The target was a SpoIIAA-like protein from Sunxiuqinia.

Target sequence: MGIIHARFYGETPLSVFEEYFQYLANNVTTDTIRILQDHGKALPTIKPSEIDKLAHYCNLYLAGFSKVKIAYVSDTPKGIALAMLFKDQIDSTKFSIKIFSERDTALEWLSPHTKPHLIGLI

Starting nanobody, numbered sequentially along its chain: QVQLVESGGALVQPGGSLRLSCAASGFTFSLSTMKWYRQAPGKEREWVAGINPGTGRTSYEDSVKGRFTISRDDARNTVYLQMNSLKPEDTAVYYCAAIEVRWGNDLHIRFYWGQGTQVTVSS

In silico complex, binder last:
Amino acid sequence: MGIIHARFYGETPLSVFEEYFQYLANNVTTDTIRILQDHGKALPTIKPSEIDKLAHYCNLYLAGFSKVKIAYVSDTPKGIALAMLFKDQIDSTKFSIKIFSERDTALEWLSPHTKPHLIGLI
Amino acid sequence: QVQLVESGGALVQPGGSLRLSCAASGFTFSLSTMKWYRQAPGKEREWVAGINPGTGRTSYEDSVKGRFTISRDDARNTVYLQMNSLKPEDTAVYYCAAIEVRWGNDLHIRFYWGQGTQVTVSS
């Protein structure tokens, strides 16, 4: 299984993320997953007071995976703040979450291994 | 540009009927699961109905089974919700949503969400 590319458009209330976690649980059969989670220009309508419930849904529905790596891409202050709140609530032994402002850097972090031979390039 | 535009919300009496429409553009409607959600004042947004791409398989929340019918027209990129035997508890803002999935070397999932249309059922 390669990288999962999730992209969100329009509003992103709590119910969007519940649907998303359920879809992953029901349709992805690998033991580990690597996700590019790109919020783009989506309007975050999930409230800060709902982040503990979001973390609960994440833990509940993704329980079947042994390791979950999430590159969270956001270029808005509100998106970044919500991502930081979410990261603080999630189990870091199973979930590896990192916040990025750029898609390409997020993809590089998700890649299993790509290391150019810098000595040979000059 | 991606758009989901709901229409057809109105004030109706209990026992009445209403048909909601959601016009989609900017994504592949024929690959998308289409869904309706609703949010009553002071309540969490709840799922109402869904319709799968390809098969057209439908599903409904228990409280609307037998009264509401979801349908899709892939030629017009439009999903509908026919609401019959309306009750005051059906009063809510109704939202159209889409999940577009593409399987390849990587899995691509895109979520789209509309801005809603108001349905009010009162005597």
């Amino acid at each position: 299984m390669g990288i999962i590319h999730a992209r969100f458009y329009g509003e992103t209330p709590l119910s969007v993320f519940e649907e998303y976690f359920q879809y992953l649980a029901n349709n992805v059969t690998t033991d580990t997953i690597r996700i590019l989670q790109d919020h783009g220009k989506a309007l975050p309508t999930i409230k800060p007071s709902e982040i503990d419930k979001l973390a609960h849904y994440c833990n509940l529905y993704l329980a079947g995976f042994s390791k979950v790596k999430i590159a969270y891409v956001s270029d808005t202050p509100k998106g970044i703040a919500l991502a930081m709140l979410f990261k603080d609530q999630i189990d870091s032994t199973k979930f590896s979450i990192k916040i990025f402002s750029e898609r390409d850097t997020a993809l590089e972090w998700l890649s299993p291994h790509t290391k150019p031979h810098l000595i040979g390039l000059i | 540009q991606v758009q989901l535009v709901e229409s057809g919300g109105a004030l109706v009496q209990p026992g009445g009927s209403l048909r909601l429409s959601c016009a989609a553009s900017g994504f592949t409607f024929s690959l998308s699961t289409m869904k309706w959600y609703r949010q009553a004042p002071g309540k969490e947004r709840e799922w109402v109905a869904g319709i799968n791409p390809g098969t057209g398989r439908t599903s409904y929340e228990d409280s609307v089974k037998g009264r509401f019918t979801i349908s899709r027209d892939d030629a017009r990129n439009t999903v509908y919700l026919q609401m019959n035997s309306l009750k005051p508890e059906d009063t809510a803002v109704y939202y159209c949503a889409a999940i577009e999935v593409r399987w390849g070397n990587d899995l691509h999932i895109r979520f789209y969400w509309g801005q809603g249309t108001q349905v009010t059922v009162s005597s």

Every structure and effect described here comes from computational prediction, and none was measured.

The first variant made two substitutions in the binder's CDR3, D106Y and F111P. D106 had rested against target G2, I3 and H5, hydrogen bonding to H5 and the I3 backbone. F111 had paired its backbone with target R7 and Y9 and touched F8 and Y20. Predicted binding was greatly reduced, so the starting sequence remained the working design. The variant could not be placed reliably on the target. Proline lacks both an aromatic ring and the backbone NH used in strand pairing, which may have mattered, but either substitution could have been responsible.

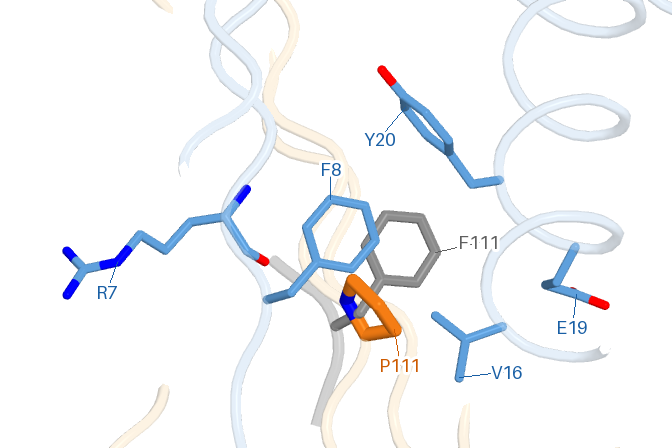
F111P overlaid on the earlier pose near target R7, F8 and Y20, with the old side chain gray, the new one orange and target residues blue. These views use one predicted model apiece and draw its polar contacts as dashes; the text goes by what most predictions agree on, which may be fewer bonds.

I99R and I109L came next, also in CDR3. I99 had touched E19 on a target helix, while I109 had touched Y23 on that helix and made backbone hydrogen bonds with H5 and R7 on a target strand. The pair improved predicted binding and entered the working design. R99 formed a salt bridge with target E19 and reached Y23. L109 kept the old contacts and added target Y20, and binder F111 now met E19. A positive charge beside the glutamate and a better-fitting aliphatic shape could both have helped.

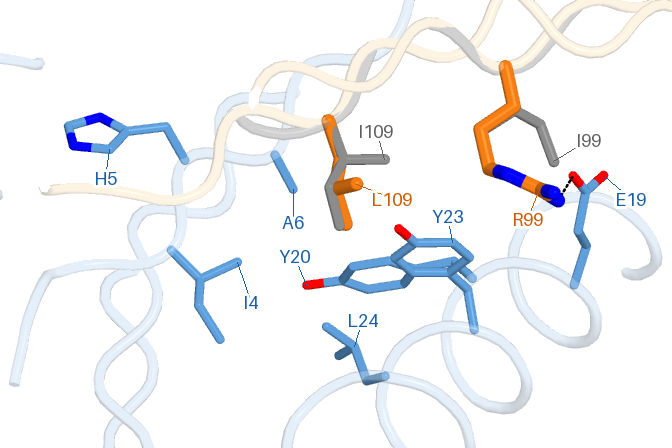
I99R and I109L with target H5, E19, Y20, Y23 and L24.

N52E in CDR2 was combined with R110Y in CDR3. N52 had made no consistent contact with the target, and R110 had lain against target Y9. Predicted binding was improved, and both substitutions were carried forward. E52 likewise found no steady partner, whereas Y110 settled against target R7 and binder L109 picked up A6. Replacing a positive side chain near R7 with an aromatic ring is a plausible explanation, although its effect was not separated from that of N52E.

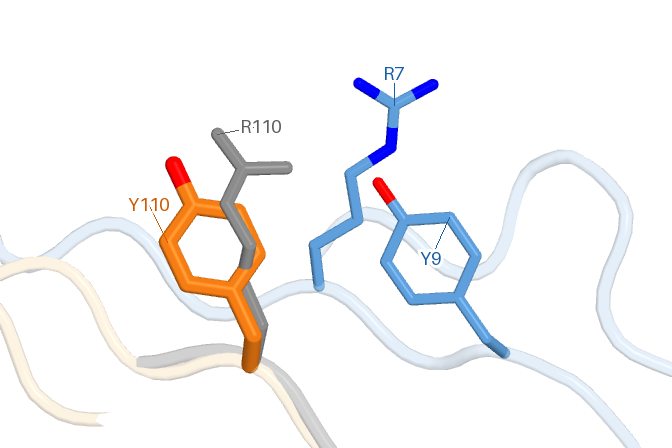
R110Y beside target R7 and Y9.

Another variant carried D106F and H108N. D106 had hydrogen bonded to target H5 and the backbone of I3, and H108 had leaned on H5. There was a large reduction in predicted binding, and neither substitution was kept. No dependable model of the complex emerged. Phenylalanine cannot make the side-chain hydrogen bonds of aspartate, and asparagine offers H5 less surface than a ring does, so both changes may have loosened this end of the strand.

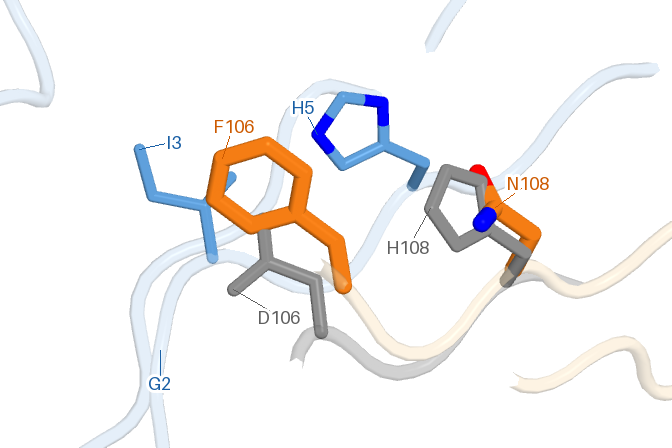
D106F and H108N with target G2, I3 and H5.

L107R changed a CDR3 leucine that had sat against target I4 and shared a backbone hydrogen bond with H5. Predicted binding was reduced, and leucine stayed. R107 preserved the backbone bond but left I4, instead touching target Y23 and hydrogen bonding to the N27 backbone. Binder L109 took up contact with I4, while F111 lost target V16. The new polar bond apparently did not make up for placing a charge at a largely nonpolar site.

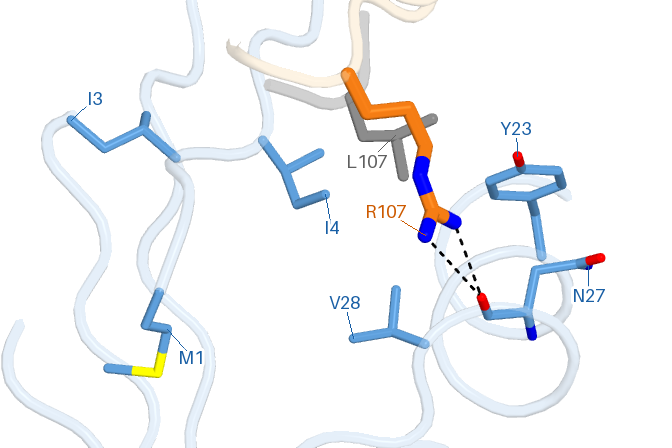
L107R among target I3, I4, Y23 and N27.

K35R in CDR1 and R99E in CDR3 altered residues that had each formed a salt bridge with target E19, with R99 also touching Y23. Together they sharply reduced predicted binding and were dropped. R35 still bridged to E19, but E99 brought a negative charge close to it. Binder Y37 lost contact with target S15, and binder F111 with E19. Repulsion between the glutamates is the likeliest cause, though K35R was not tested alone.

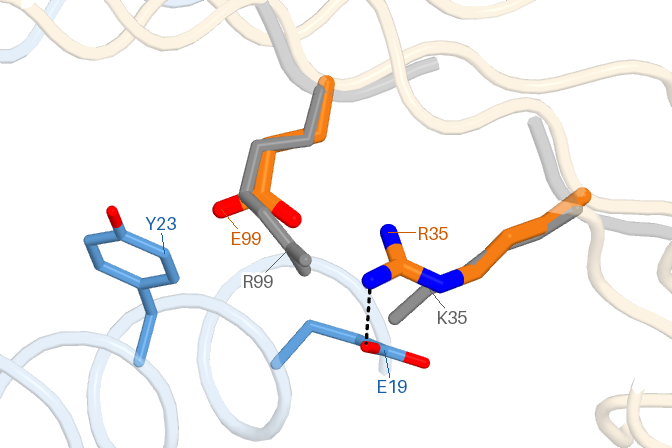
K35R and R99E near target E19 and Y23.

H108L replaced the CDR3 histidine that had rested on target H5. Predicted binding was improved, and L108 joined the working design. The leucine still touched H5, and the differences lay elsewhere. Binder W103 gained a hydrogen bond to target Y23 and contact with N27, and binder N105 gained a backbone hydrogen bond with G2. Binder Y37 and L109 lost target S15 and A6, respectively. Leucine may have let the preceding part of the loop settle more closely onto the target.

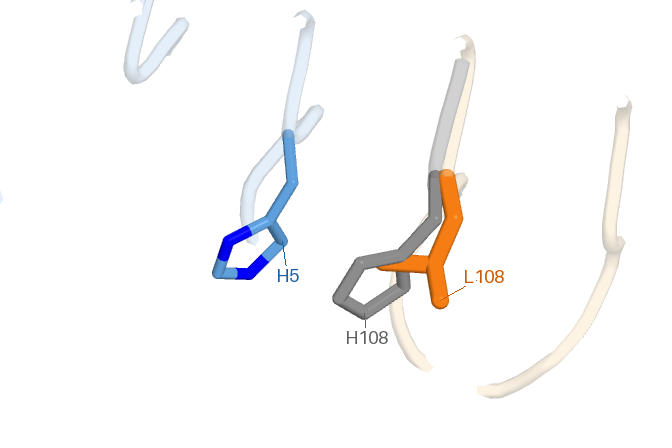
H108L next to target H5.

N105M and L109V were then made together. N105 had bonded through its backbone to target G2, and L109 had paired with H5 and R7 while its side chain met Y20, Y23 and L24. Predicted binding was greatly reduced, leaving the working design as it was. M105 only grazed G2, and V109 kept its backbone bonds and Y23 but lost Y20 and L24. Binder W103, D106 and Y110 also shed contacts. Valine was probably too short to fill the space beside the helix, and the methionine may have disturbed the loop.

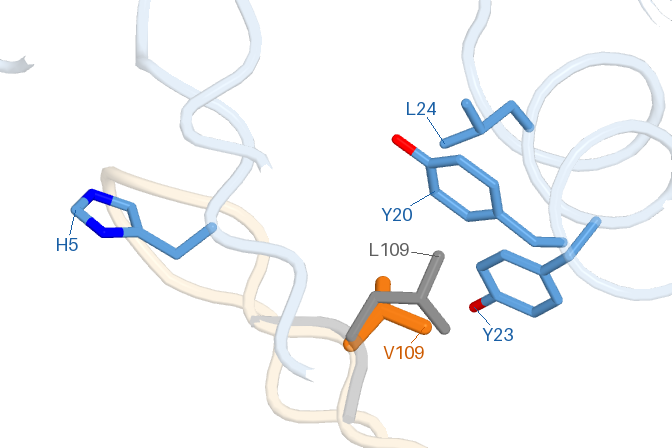
L109V with target H5, Y20, Y23 and L24.

W103Q exchanged a CDR3 tryptophan that had spread across target M1, Y23, N27 and V28 and hydrogen bonded to Y23. This reduced predicted binding and was not adopted. Q103 had no lasting contact with the target, and binder L109 lost target L24. Glutamine can form hydrogen bonds, but it presumably could not replace the broad indole surface lying between the target's N-terminus and the end of its helix.

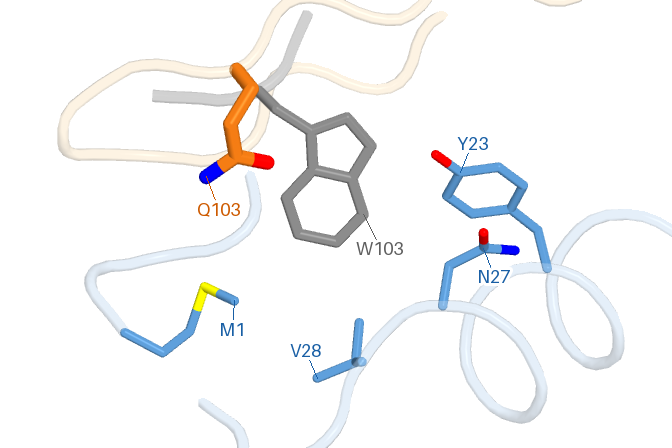
W103Q with target M1, Y23, N27 and V28.

The next variant introduced W103S and L109S. W103 had covered target M1, Y23, N27 and V28, and the L109 side chain had lain against Y20, Y23 and L24. Predicted binding was reduced by a wide margin, and both serines were discarded. The modelled placement was too uncertain to show new contacts. Small polar residues at both positions probably removed much of the nonpolar surface that the binder presented around target Y23.

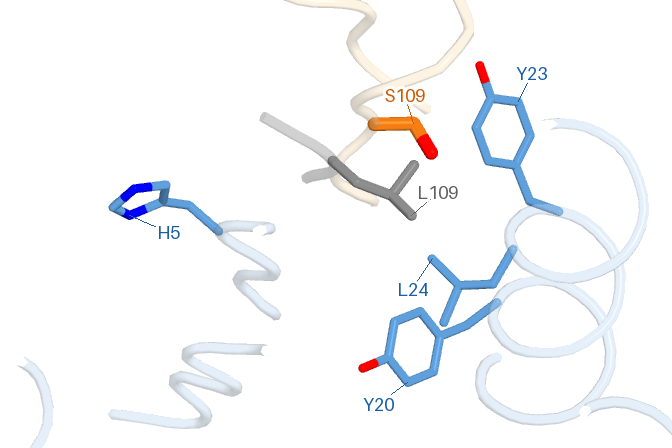
L109S superimposed on the earlier pose, with target H5, Y20, Y23 and L24.

N105P was paired with Y110R, which restored the starting residue at that position. N105 had made its backbone bond to target G2, and Y110 had touched H5 and R7. The result was a large reduction in predicted binding, so the pair was set aside. P105 retained the G2 bond, and R110 touched target R7 and Y9. Binder L109 traded target L24 for A6, and binder Y37 regained S15. Proline may have strained the loop, and arginine may have been repelled by R7, but the two effects could not be separated.

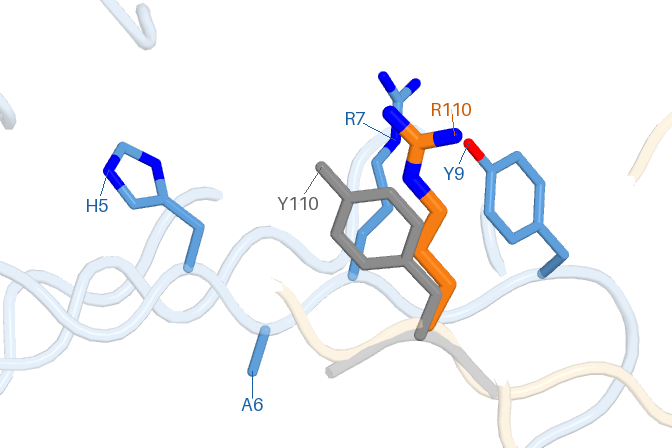
Y110R alongside target H5, A6, R7 and Y9.

F111Q was tested alone. The binder's phenylalanine had nestled among target F8, V16, E19 and Y20, with its backbone paired to R7 and Y9. Predicted binding was severely reduced, and F111 was retained. The prediction gave no trustworthy arrangement of the two proteins. Because glutamine can make the same backbone bonds, the loss points to the ring itself, which probably anchored CDR3 between the target's strand and helix.

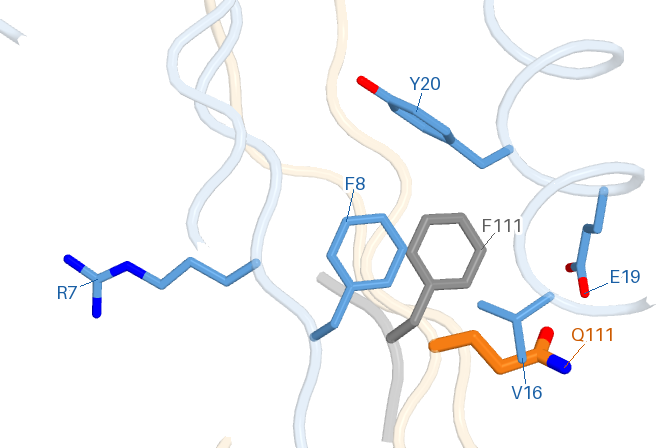
F111Q placed on the earlier pose, among target R7, F8, V16, E19 and Y20.

N105R put a long, charged side chain in place of the asparagine whose backbone had bonded to target G2. Predicted binding was greatly reduced, and the working design did not change. R105 scarcely reached G2, binder W103 lost target M1, and binder Y110 lost H5. Asparagine readily adopts backbone shapes found in turns, so its role here may have been to shape the loop and position its neighbours.

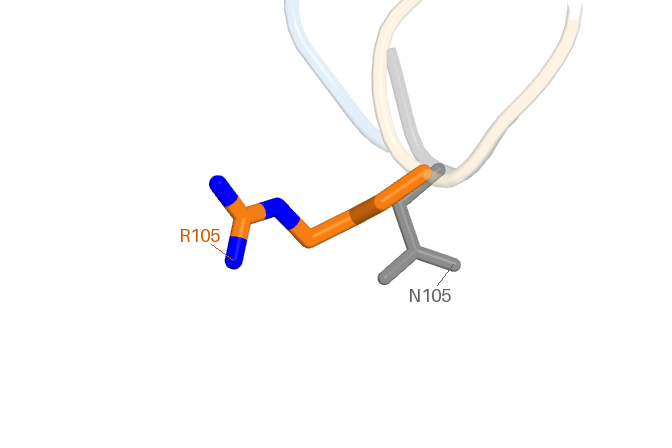
The N105R substitution in the binder.

N105M was also tried by itself, again replacing the asparagine linked to the backbone of target G2. It reduced predicted binding and was not kept. M105 maintained that hydrogen bond, so the contacts did not explain the result, although a preference for asparagine in the loop would fit. The reduction was smaller than with N105M and L109V together, suggesting that the valine had carried a cost of its own.

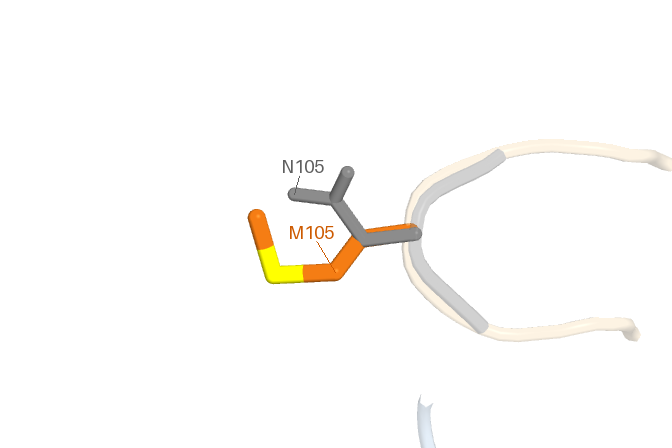
The N105M substitution in the binder.

K35N removed the charge of the CDR1 lysine that had formed a salt bridge with target E19. Predicted binding was essentially unchanged, and the working design kept K35. N35 made only marginal contact with E19. The lysine's salt bridge therefore seemed dispensable, perhaps because binder R99 still supplied a positive partner for the same glutamate.

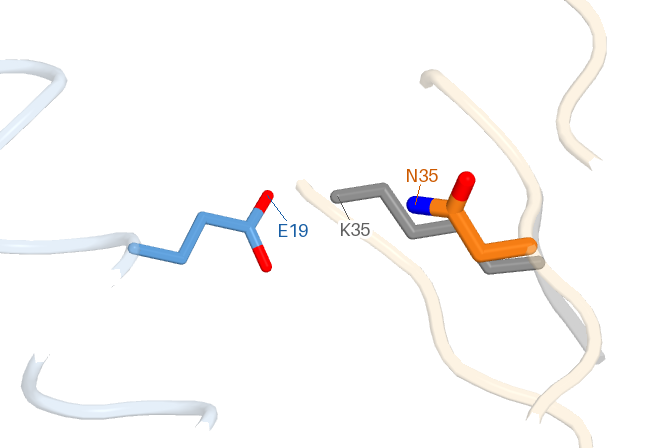
K35N beside target E19.

K35N was then combined with L107N. K35 had bridged to target E19, and L107 had touched I4 while pairing its backbone with I3 and H5. Predicted binding was reduced, and neither change went forward. N35 hydrogen bonded to E19, while N107 kept I4 and H5 but lost the backbone bond to I3. Binder N105 and D106 lost contacts with target G2, W103 exchanged target N27 for I4, and Y110 gained target Y9. Since K35N alone had been neutral, L107N was the probable cause, consistent with a preference for a nonpolar side chain beside I4.

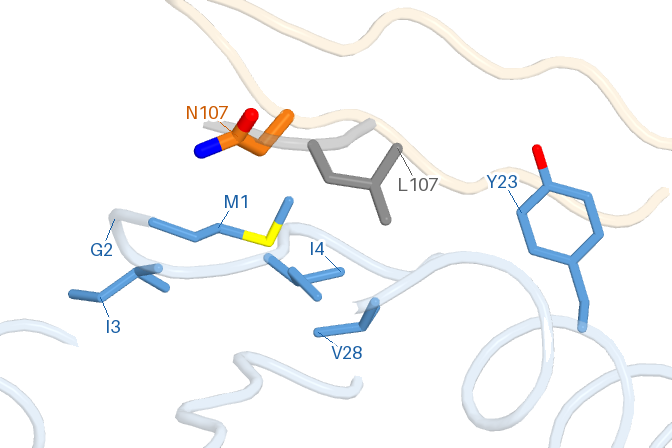
L107N with target M1, G2, I3, I4, Y23 and V28.

Y110W and F111A changed adjacent CDR3 aromatics. Y110 had touched target H5 and R7, and the F111 ring had met F8, V16, E19 and Y20. Predicted binding was greatly reduced, and the variant was dropped. Its position on the target could not be modelled with confidence. Alanine would leave the ring's site mostly empty, which agrees with the result for F111Q, although the bulkier W110 may also have contributed.

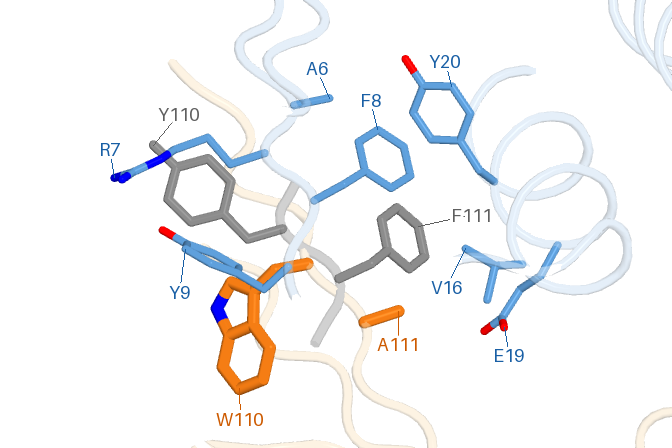
Y110W and F111A overlaid on the earlier pose, with target R7, F8, Y9, V16, E19 and Y20.

The best design overall was the one reached with H108L, which also carried N52E, I99R, I109L and R110Y. Its predicted binding was greatly improved over the start, and its interface was modelled with confidence.

Final sequence: QVQLVESGGALVQPGGSLRLSCAASGFTFSLSTMKWYRQAPGKEREWVAGIEPGTGRTSYEDSVKGRFTISRDDARNTVYLQMNSLKPEDTAVYYCAAREVRWGNDLLLYFYWGQGTQVTVSS

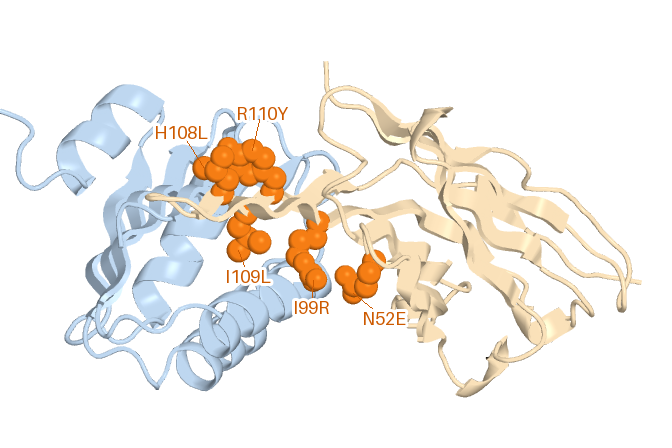
The final complex, with the target pale blue, the binder pale orange and side chains that differ from the start as orange spheres.

For this target, the predictions favored a CDR3 that ran alongside the N-terminal strand, with binder N105, L107, L109, F111 and framework W113 making backbone hydrogen bonds along the stretch from target G2 to Y9. They also favored nonpolar side chains covering the strand and its neighbouring helix: phenylalanine at 111 against target F8, V16 and Y20, leucine at 109 against Y20, Y23 and L24, leucine at 107 against I4, and tryptophan at 103 across M1, Y23, N27 and V28.

Around that core, the preferred binder had leucine at 108 on target H5 and asparagine at 105 in the loop. Arginine at 99 for target E19, aspartate at 106 for I3 and H5, and tyrosine at 110 for R7 were supported only by paired substitutions. The charge on binder K35 appeared optional. The predictions argued against small or polar replacements in the nonpolar core and against exchanging N105. With less certainty, they also disfavored an aromatic residue at 106, a negative charge facing target E19 and a positive charge beside target R7.